The target is (S)-ureidoglycine aminohydrolase cupin domain-containing protein.

Target sequence: MGWGCPPSKFPWTYSSKETCYLLEGKVKVYPDGSNDFVEIGAGDLVEFPKGMSCTWEVSVAVDKHYKFE

Starting antibody Fv, with heavy (HC) and light (LC) chains each numbered sequentially: VH: EVQLVQSGAEVKKPGESLKISCKGSGYSFTDVTIGWVRQMPGKGLEWMGDIFTFDLDTYYSEKFKVQVTISADKSISTAYLQWSSLKASDTAMYYCARWLYEFGEWEAYWGQGTLVTVSS VL: DIVMTQTPLSLSVTPGQPASISCRSSQSLLSSSGRSFLHWYLQKPGQSPQLLIYEASKRFEGVPDRFSGSGSGTDFTLKISRVEAEDVGVYYCMQIHELPFTFGQGTKVEIK

The two are predicted to dock like this:
């Protein structure tokens, strides 16, 4: 599955487990209630657990492939 | 219909403060991006910065970062652009715009502009 | 910062004739999916800018099909197949590939 967006900042909640391969972009992902973040860039493979709520902060346009479980 | 209505034209003197507004209607103000764009007389468009309405965080162009403050009040669906001390070089048209990227579609809606004139 | 350079800066066109405007970016705007976050706006005299083309080639809702966009990477073109009087104004390209967002200098289109 493919998805992308330009630079922006938005909240997100994963209703299913998502495996994400980032083709392009620069993103900081902040779990809700935390100032800590994971920085994701091109070539990274990341897994997001079901039920995770977070904020995406995109500084370079994102292009990713994803799979729901 | 999506509308952004900006506050009226301003004539100010150097050193005065100013806060101009951009009121949105026809959409939910909770999860959008409002940007500010300057157009100096006879010149092109310059992006100044954005505010993300869900958490009110801002991102500024480096050129404008110390020159202006961008803010919003969710309760009245209004974004603001503010100067603490105007200069003659701040004379320009200022536009607000709502940017939205959703389902592979880009939307951009603009306010009518606010002319700011700063002169002795 | 990504610098956007438009050519020509001014264009005088006979009604019904085609027009072509170029926009070049200092860095590639191409994603691996083939998308380029490059938009075209028209600012008619005395009006706010209005979106014409997004993602280099996609027409915004209500935009006539005489407007078309093309290009990828660093070189982009807006074409008007038959210029009409209502097309007069200044055309801007804008990249939203990375922050800070930047505009081209604008291309003024006039009818002669």
């Amino acid at each position: 599955m493919g998805w992308g967006c330009p630079p922006s900042k938005f909240p997100w909640t994963y209703s299913s487990k998502e495996t994400c391969y980032l083709l392009e972009g620069k993103v900081k992902v902040y779990p809700d209630g935390s100032n800590d973040f994971v920085e994701i860039g091109a070539g990274d493979l990341v897994e997001f657990p079901k039920g995770m709520s977070c904020t995406w902060e995109v500084s370079v346009a994102v292009d990713k492939h994803y799979k729901f479980e | 219909e999506v509308q952004l209505v900006q506050s009226g034209a301003e004539v100010k003197k150097p050193g005065e403060s100013l806060k101009i507004s951009c009121k949105g209607s026809g959409y939910s103000f909770t999860d959008v991006t409002i940007g500010w764009v300057r157009q100096m007389p006879g010149k092109g468009l310059e992006w100044m910065g954005d505010i993300f309405t869900f958490d009110l965080d801002t991102y500024y162009s480096e050129k404008f970062k110390v020159q202006v403050t961008i803010s919003a009040d969710k309760s009245i669906s209004t974004a603001y652009l503010q100067w603490s001390s105007l200069k003659a070089s701040d004379t320009a048209m200022y536009y607000c715009a709502r940017w939205l990227y959703e389902f592979g579609e880009w939307e951009a809606y603009w306010g009518q502009g606010t002319l700011v004139t700063v002169s002795s | 910062d990504i610098v956007m350079t438009q050519t020509p800066l001014s264009l005088s066109v006979t009604p019904g004739q085609p027009a072509s405007i170029s926009c070049r970016s200092s860095q590639s705007l191409l994603s691996s999916s083939g998308r380029s976050f490059l938009h075209w706006y028209l600012q008619k005299p005395g009006q706010s800018p209005q979106l014409l083309i997004y993602e280099a080639s996609k027409r915004f809702e209500g935009v006539p099909d005489r407007f078309s966009g093309s290009g990828s990477g660093t070189d982009f073109t807006l074409k008007i197949s038959r210029v009409e009087a209502e097309d007069v104004g200044v055309y801007y390209c804008m990249q939203i590939h990375e922050l800070p967002f930047t505009f081209g200098q604008g291309t003024k289109v006039e009818i002669k």

All structures and effects described here are computed, and none comes from a measurement.

## Candidate 1: LC H97R

LC H97R leaves predicted binding about the same. Histidine and arginine both make a backbone-to-backbone hydrogen bond with target A61, which needs no particular side chain. Arginine adds a salt bridge to target E24, and LC S32 gains a backbone hydrogen bond to that residue. The cost of stripping water from the charges may cancel these gains. The starting design remains the running best.

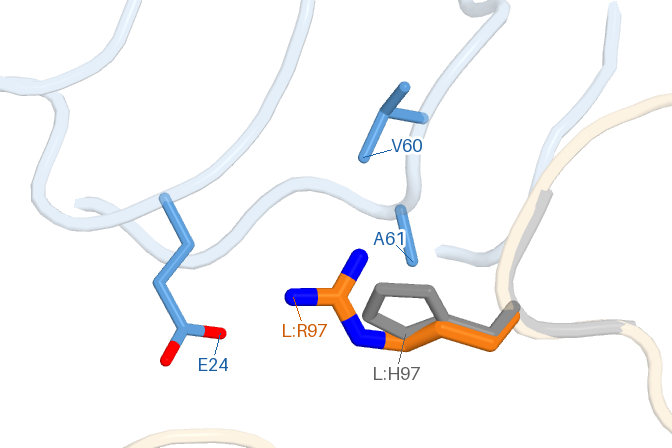
LC H97R beside target E24, V60 and A61, with the old side chain gray, the new one orange and target residues blue. In every panel, a dashed line is a polar contact in that particular model; only those that persist from model to model count as bonds in the text.

## Candidate 2: LC H97F

With LC H97F, predicted binding is again essentially unchanged. Phenylalanine keeps the backbone bond and lays its ring against target V60 and A61, while LC S32 again bonds to target E24. Since neither charge nor a nonpolar ring helps, position 97 probably contributes mainly through its backbone. Histidine stays.

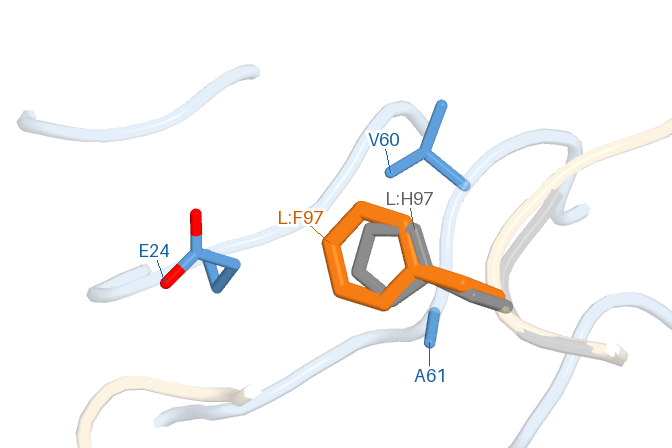
LC H97F with target E24, V60 and A61.

## Candidate 3: HC F52Y

HC F52Y is predicted to bind more tightly and becomes the running best. In CDR-H2, either ring rests against target S8 and K9, so the contacts do not explain the gain. The added hydroxyl may suit these polar neighbors, although no new hydrogen bond appears.

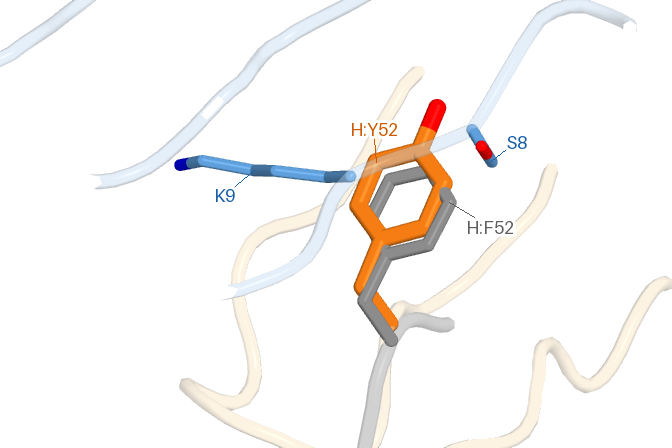
HC F52Y next to target S8 and K9.

## Candidate 4: LC F37S

LC F37S is predicted to bind more weakly than the running best. The CDR-L1 phenylalanine covers target C5, P6 and A61, a largely nonpolar patch, whereas serine only grazes A61. LC S31 gains a hydrogen bond to target D63, but HC D57 and LC L99 lose close contact with target K9 and S59, respectively. Uncovering the patch is the likely cost, and the mutation is dropped.

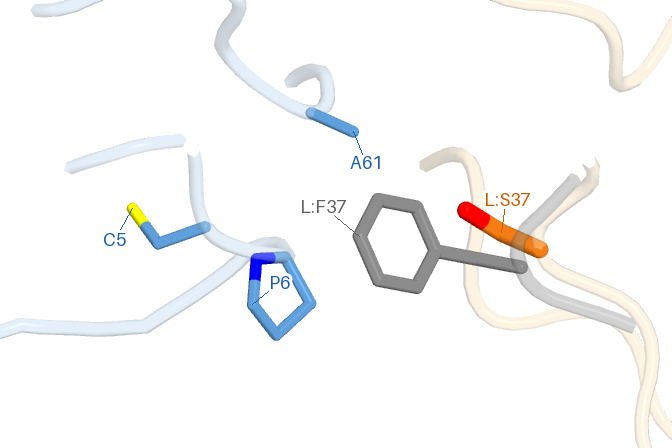
LC F37S with target C5, P6 and A61.

## Candidate 5: HC D57W

The HC D57W variant is predicted to bind far more weakly. The CDR-H2 aspartate lies against target K9 and forms a salt bridge with it, despite the nearby negative charge of target E57. With tryptophan, the complex cannot be modelled reliably, so its contacts are unknown. Lost charge and added bulk are both plausible causes. Aspartate stays.

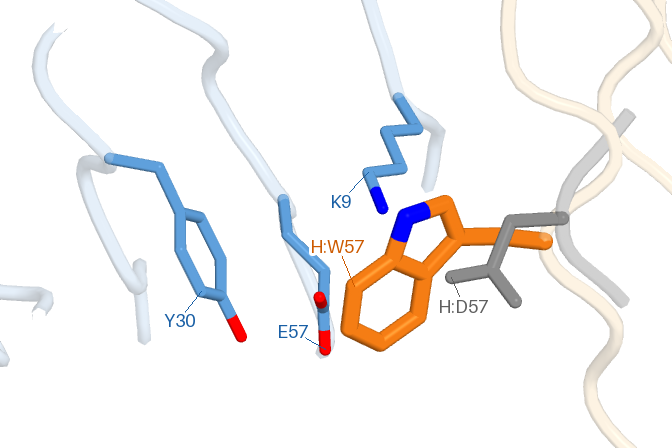
HC D57W with target K9, Y30 and E57.

## Candidate 6: HC D31N/F54V

HC D31N/F54V makes no appreciable difference to predicted binding. In CDR-H1, asparagine settles against target P11, which aspartate hardly reaches. In CDR-H2, valine keeps the phenylalanine's contacts with target K9 and P11 but gives up F10 and T55, and HC D57 fits less closely against K9. The mutations may offset each other, or each may matter little. Neither is carried forward.

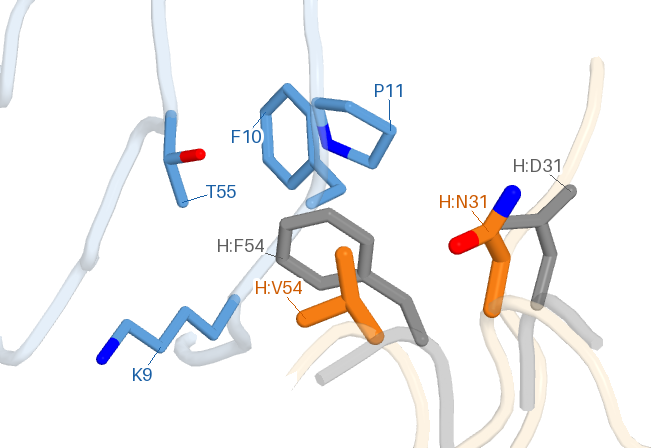
HC D31N/F54V near target K9, F10, P11 and T55.

## Candidate 7: LC F37V

With LC F37V, the design is predicted to bind far more weakly. The ring that covers target C5, P6 and A61 is gone, and no dependable bound arrangement emerges. Nonpolar character alone seems insufficient here, though why valine fares worse than the smaller serine is unexplained. The running best stands.

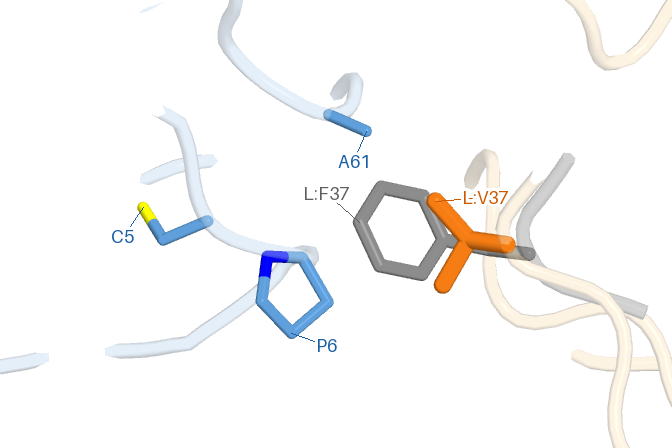
LC F37V with target C5, P6 and A61.

## Candidate 8: LC F37W/I96Q

LC F37W/I96Q is predicted to bind more tightly, and both mutations join HC F52Y in the running best. Tryptophan covers target C5, P6 and A61, as phenylalanine does. In CDR-L3, glutamine trades the isoleucine's firm contact with target P6 for a light touch on P6 and P7. LC S31 also gains a hydrogen bond to target D63. A broader ring may fit the patch better, but neither mutation is tested alone, so the credit belongs to the pair.

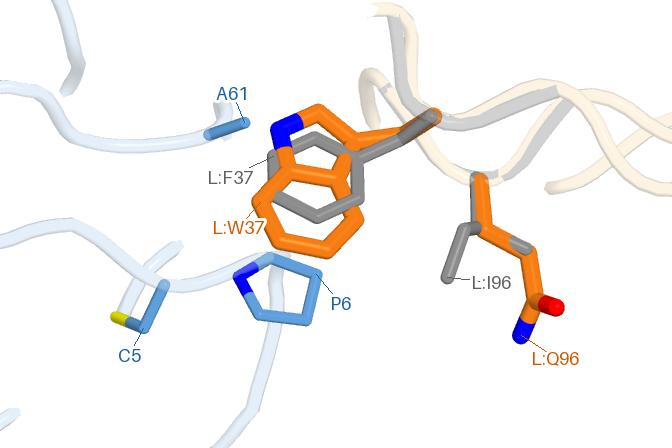
LC F37W/I96Q beside target C5, P6 and A61.

## Candidate 9: HC D55Q

HC D55Q is predicted to bind far more weakly and is discarded. This CDR-H2 aspartate, like HC D57, forms a salt bridge with target K9. Neutral glutamine instead hydrogen-bonds to target T55, and HC F54 loses contact with target F10. HC D57 is no longer close to the like charge of target E57, but neither that relief nor the new bond appears to make up for the salt bridge.

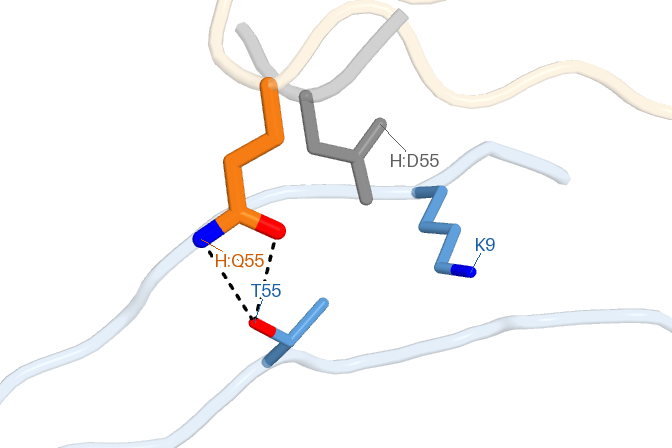
HC D55Q with target K9 and T55.

## Candidate 10: LC S31R

The design carrying LC S31R is predicted to bind more weakly. The CDR-L1 serine hydrogen-bonds to target D63. Arginine gives this up, lies along target E24 and A61, and bonds to the A61 backbone. Despite the acidic neighbors it forms no salt bridge, so its charge may be partly buried without compensation. The running best is unchanged.

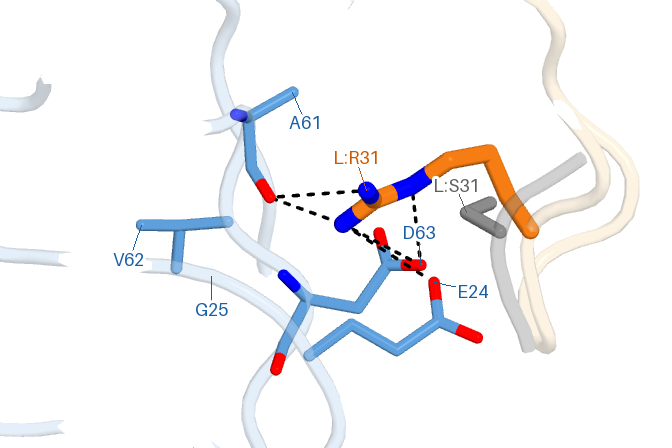
LC S31R among target E24, G25, A61, V62 and D63.

## Candidate 11: HC D57Q

HC D57Q is predicted to bind far more weakly. Glutamine cannot reproduce the aspartate's salt bridge to target K9, and the modelled placement is too uncertain to read contacts from. Because a modest polar side chain fails as tryptophan does, lost charge is a likelier explanation than bulk alone. Aspartate is kept.

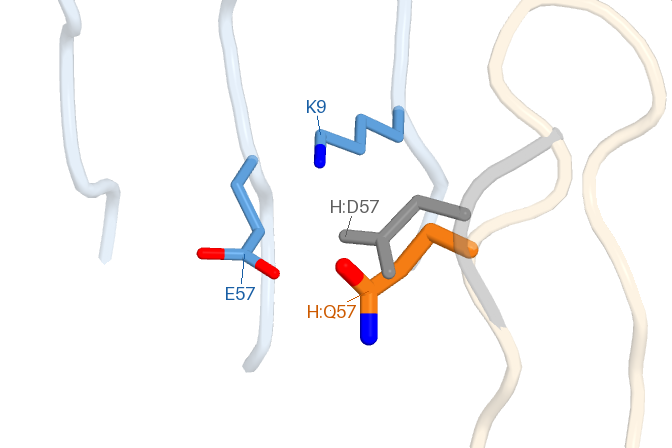
HC D57Q with target K9 and E57.

## Candidate 12: LC S31L

With LC S31L, the design is predicted to bind more tightly and becomes the running best. Leucine gives up the serine's hydrogen bond to target D63 and nestles against E24, A61 and D63. LC S32 gains a hydrogen bond to target E24, while LC W37 loses contact with target A61. Even acidic residues offer carbon surface, and leucine may exploit it without the charge burial suspected for arginine.

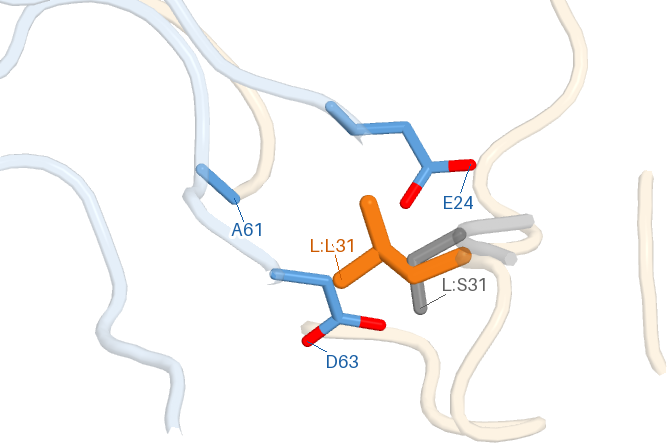
LC S31L beside target E24, A61 and D63.

## Candidate 13: LC L99H

LC L99H is predicted to bind more weakly, so leucine stays. In CDR-L3, both residues sit against target P7 and S59 and share a backbone-to-backbone hydrogen bond with S59. The contacts therefore do not account for the loss, though the more polar histidine may be a poorer partner for the proline ring.

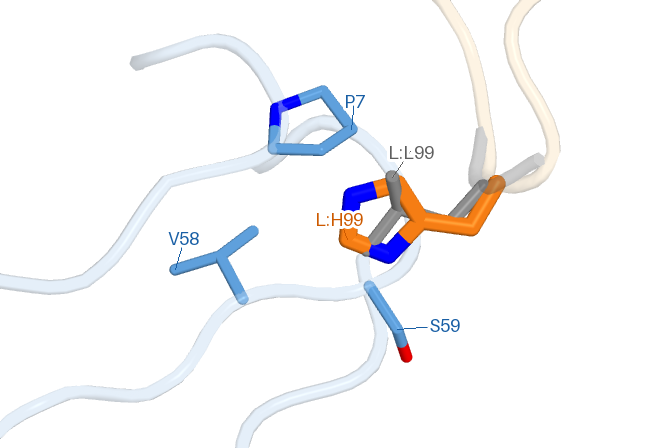
LC L99H with target P7, V58 and S59.

## Candidate 14: HC D57R/Y101T

Together, HC D57R/Y101T give a design predicted to bind far more weakly. Arginine contacts target K9 and Y30, putting a positive charge beside K9 in place of a salt bridge. In CDR-H3, threonine only brushes target P6, whereas tyrosine covers C5 and P6.

Other contacts shift too: HC Y52 moves from target S8 to F10, HC E102 and F103 reach target C5 and W3, and HC F54 and W106 let go of target T55 and P6. Charge reversal fits the earlier losses at HC position 57, but the missing ring may also contribute. Neither mutation is kept.

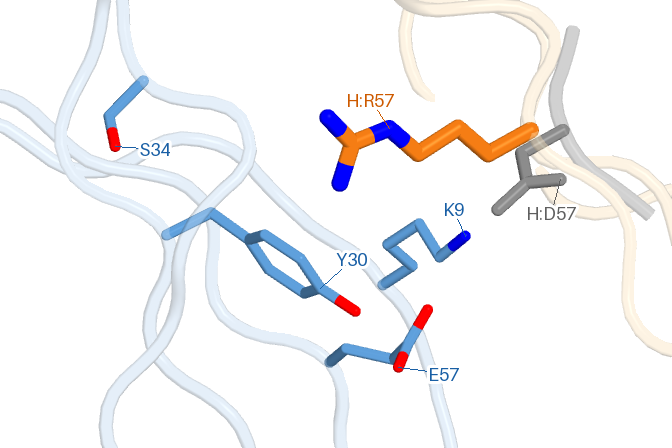
HC D57R with target K9, Y30, S34 and E57.

## Candidate 15: LC L99K

LC L99K is predicted to bind far more weakly and is set aside. Lysine retains the leucine's contact with target P7 and its backbone bond to S59, but no longer fits snugly against S59. Across the interface, HC Y52 loses target S8, and HC F54 loses target P11 and T55. Taken with histidine, this suggests that the site prefers a nonpolar side chain and tolerates positive charge poorly.

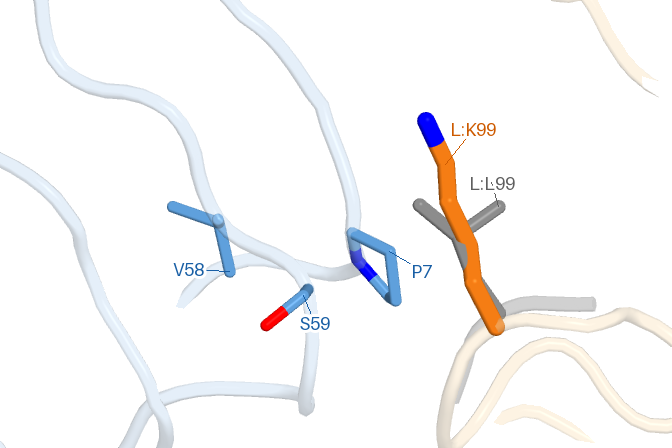
LC L99K near target P7, V58 and S59.

## Candidate 16: LC W37Y/E98W

The LC W37Y/E98W variant is predicted to bind more weakly. Tyrosine at position 37 keeps the contacts with target C5 and P6 and adds A61, against which LC H97 now also rests. In CDR-L3, tryptophan at position 98 touches target V60, as glutamate does. These contacts do not explain the loss, and it cannot be assigned to either mutation. Both are dropped.

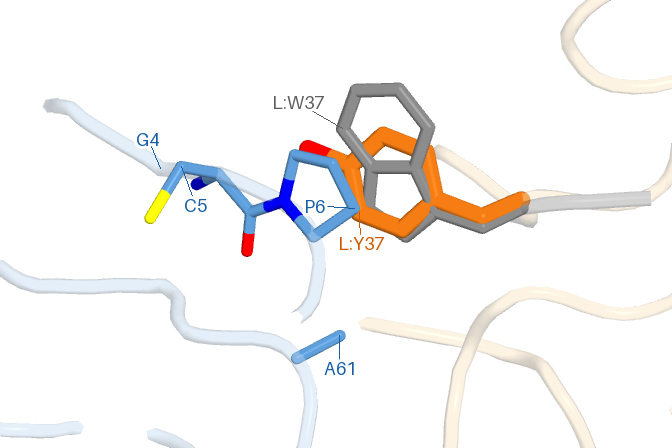
LC W37Y with target G4, C5, P6 and A61.

## What this target wants

The best design overall is candidate 12, carrying HC F52Y and LC S31L/F37W/I96Q. It is predicted to bind far more tightly than the start, and its interface is modelled with confidence.

Final sequence: VH: EVQLVQSGAEVKKPGESLKISCKGSGYSFTDVTIGWVRQMPGKGLEWMGDIYTFDLDTYYSEKFKVQVTISADKSISTAYLQWSSLKASDTAMYYCARWLYEFGEWEAYWGQGTLVTVSS VL: DIVMTQTPLSLSVTPGQPASISCRSSQSLLLSSGRSWLHWYLQKPGQSPQLLIYEASKRFEGVPDRFSGSGSGTDFTLKISRVEAEDVGVYYCMQQHELPFTFGQGTKVEIK

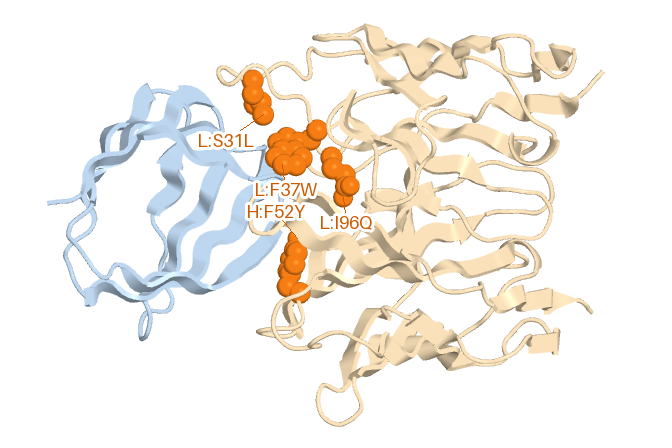
The final complex, with the target pale blue, the binder pale orange and side chains that differ from the start as orange spheres.

Around target K9, the predictions favor aspartates at both HC 55 and HC 57, with tyrosine at HC 52 alongside. HC F54 spans target K9 to P11 and T55, although valine is tolerated there in combination with HC D31N.

Over target C5, P6 and P7, they favor an aromatic ring at LC 37, best as tryptophan paired with LC Q96, and nonpolar leucine at LC 99. HC Y101, HC W106 and LC F101 complete this cover, though none is tested alone.

Near target E24, A61 and D63, they favor leucine at LC 31, with LC S32 and S33 supplying hydrogen bonds. LC 97 and LC 99 pair with the target backbone, and LC 97 accepts quite different side chains.

The predictions argue against removing either negative charge beside target K9, placing a small residue at LC 37, putting histidine or lysine at LC 99, or using arginine at LC 31. Extra contacts alone do not ensure tighter predicted binding.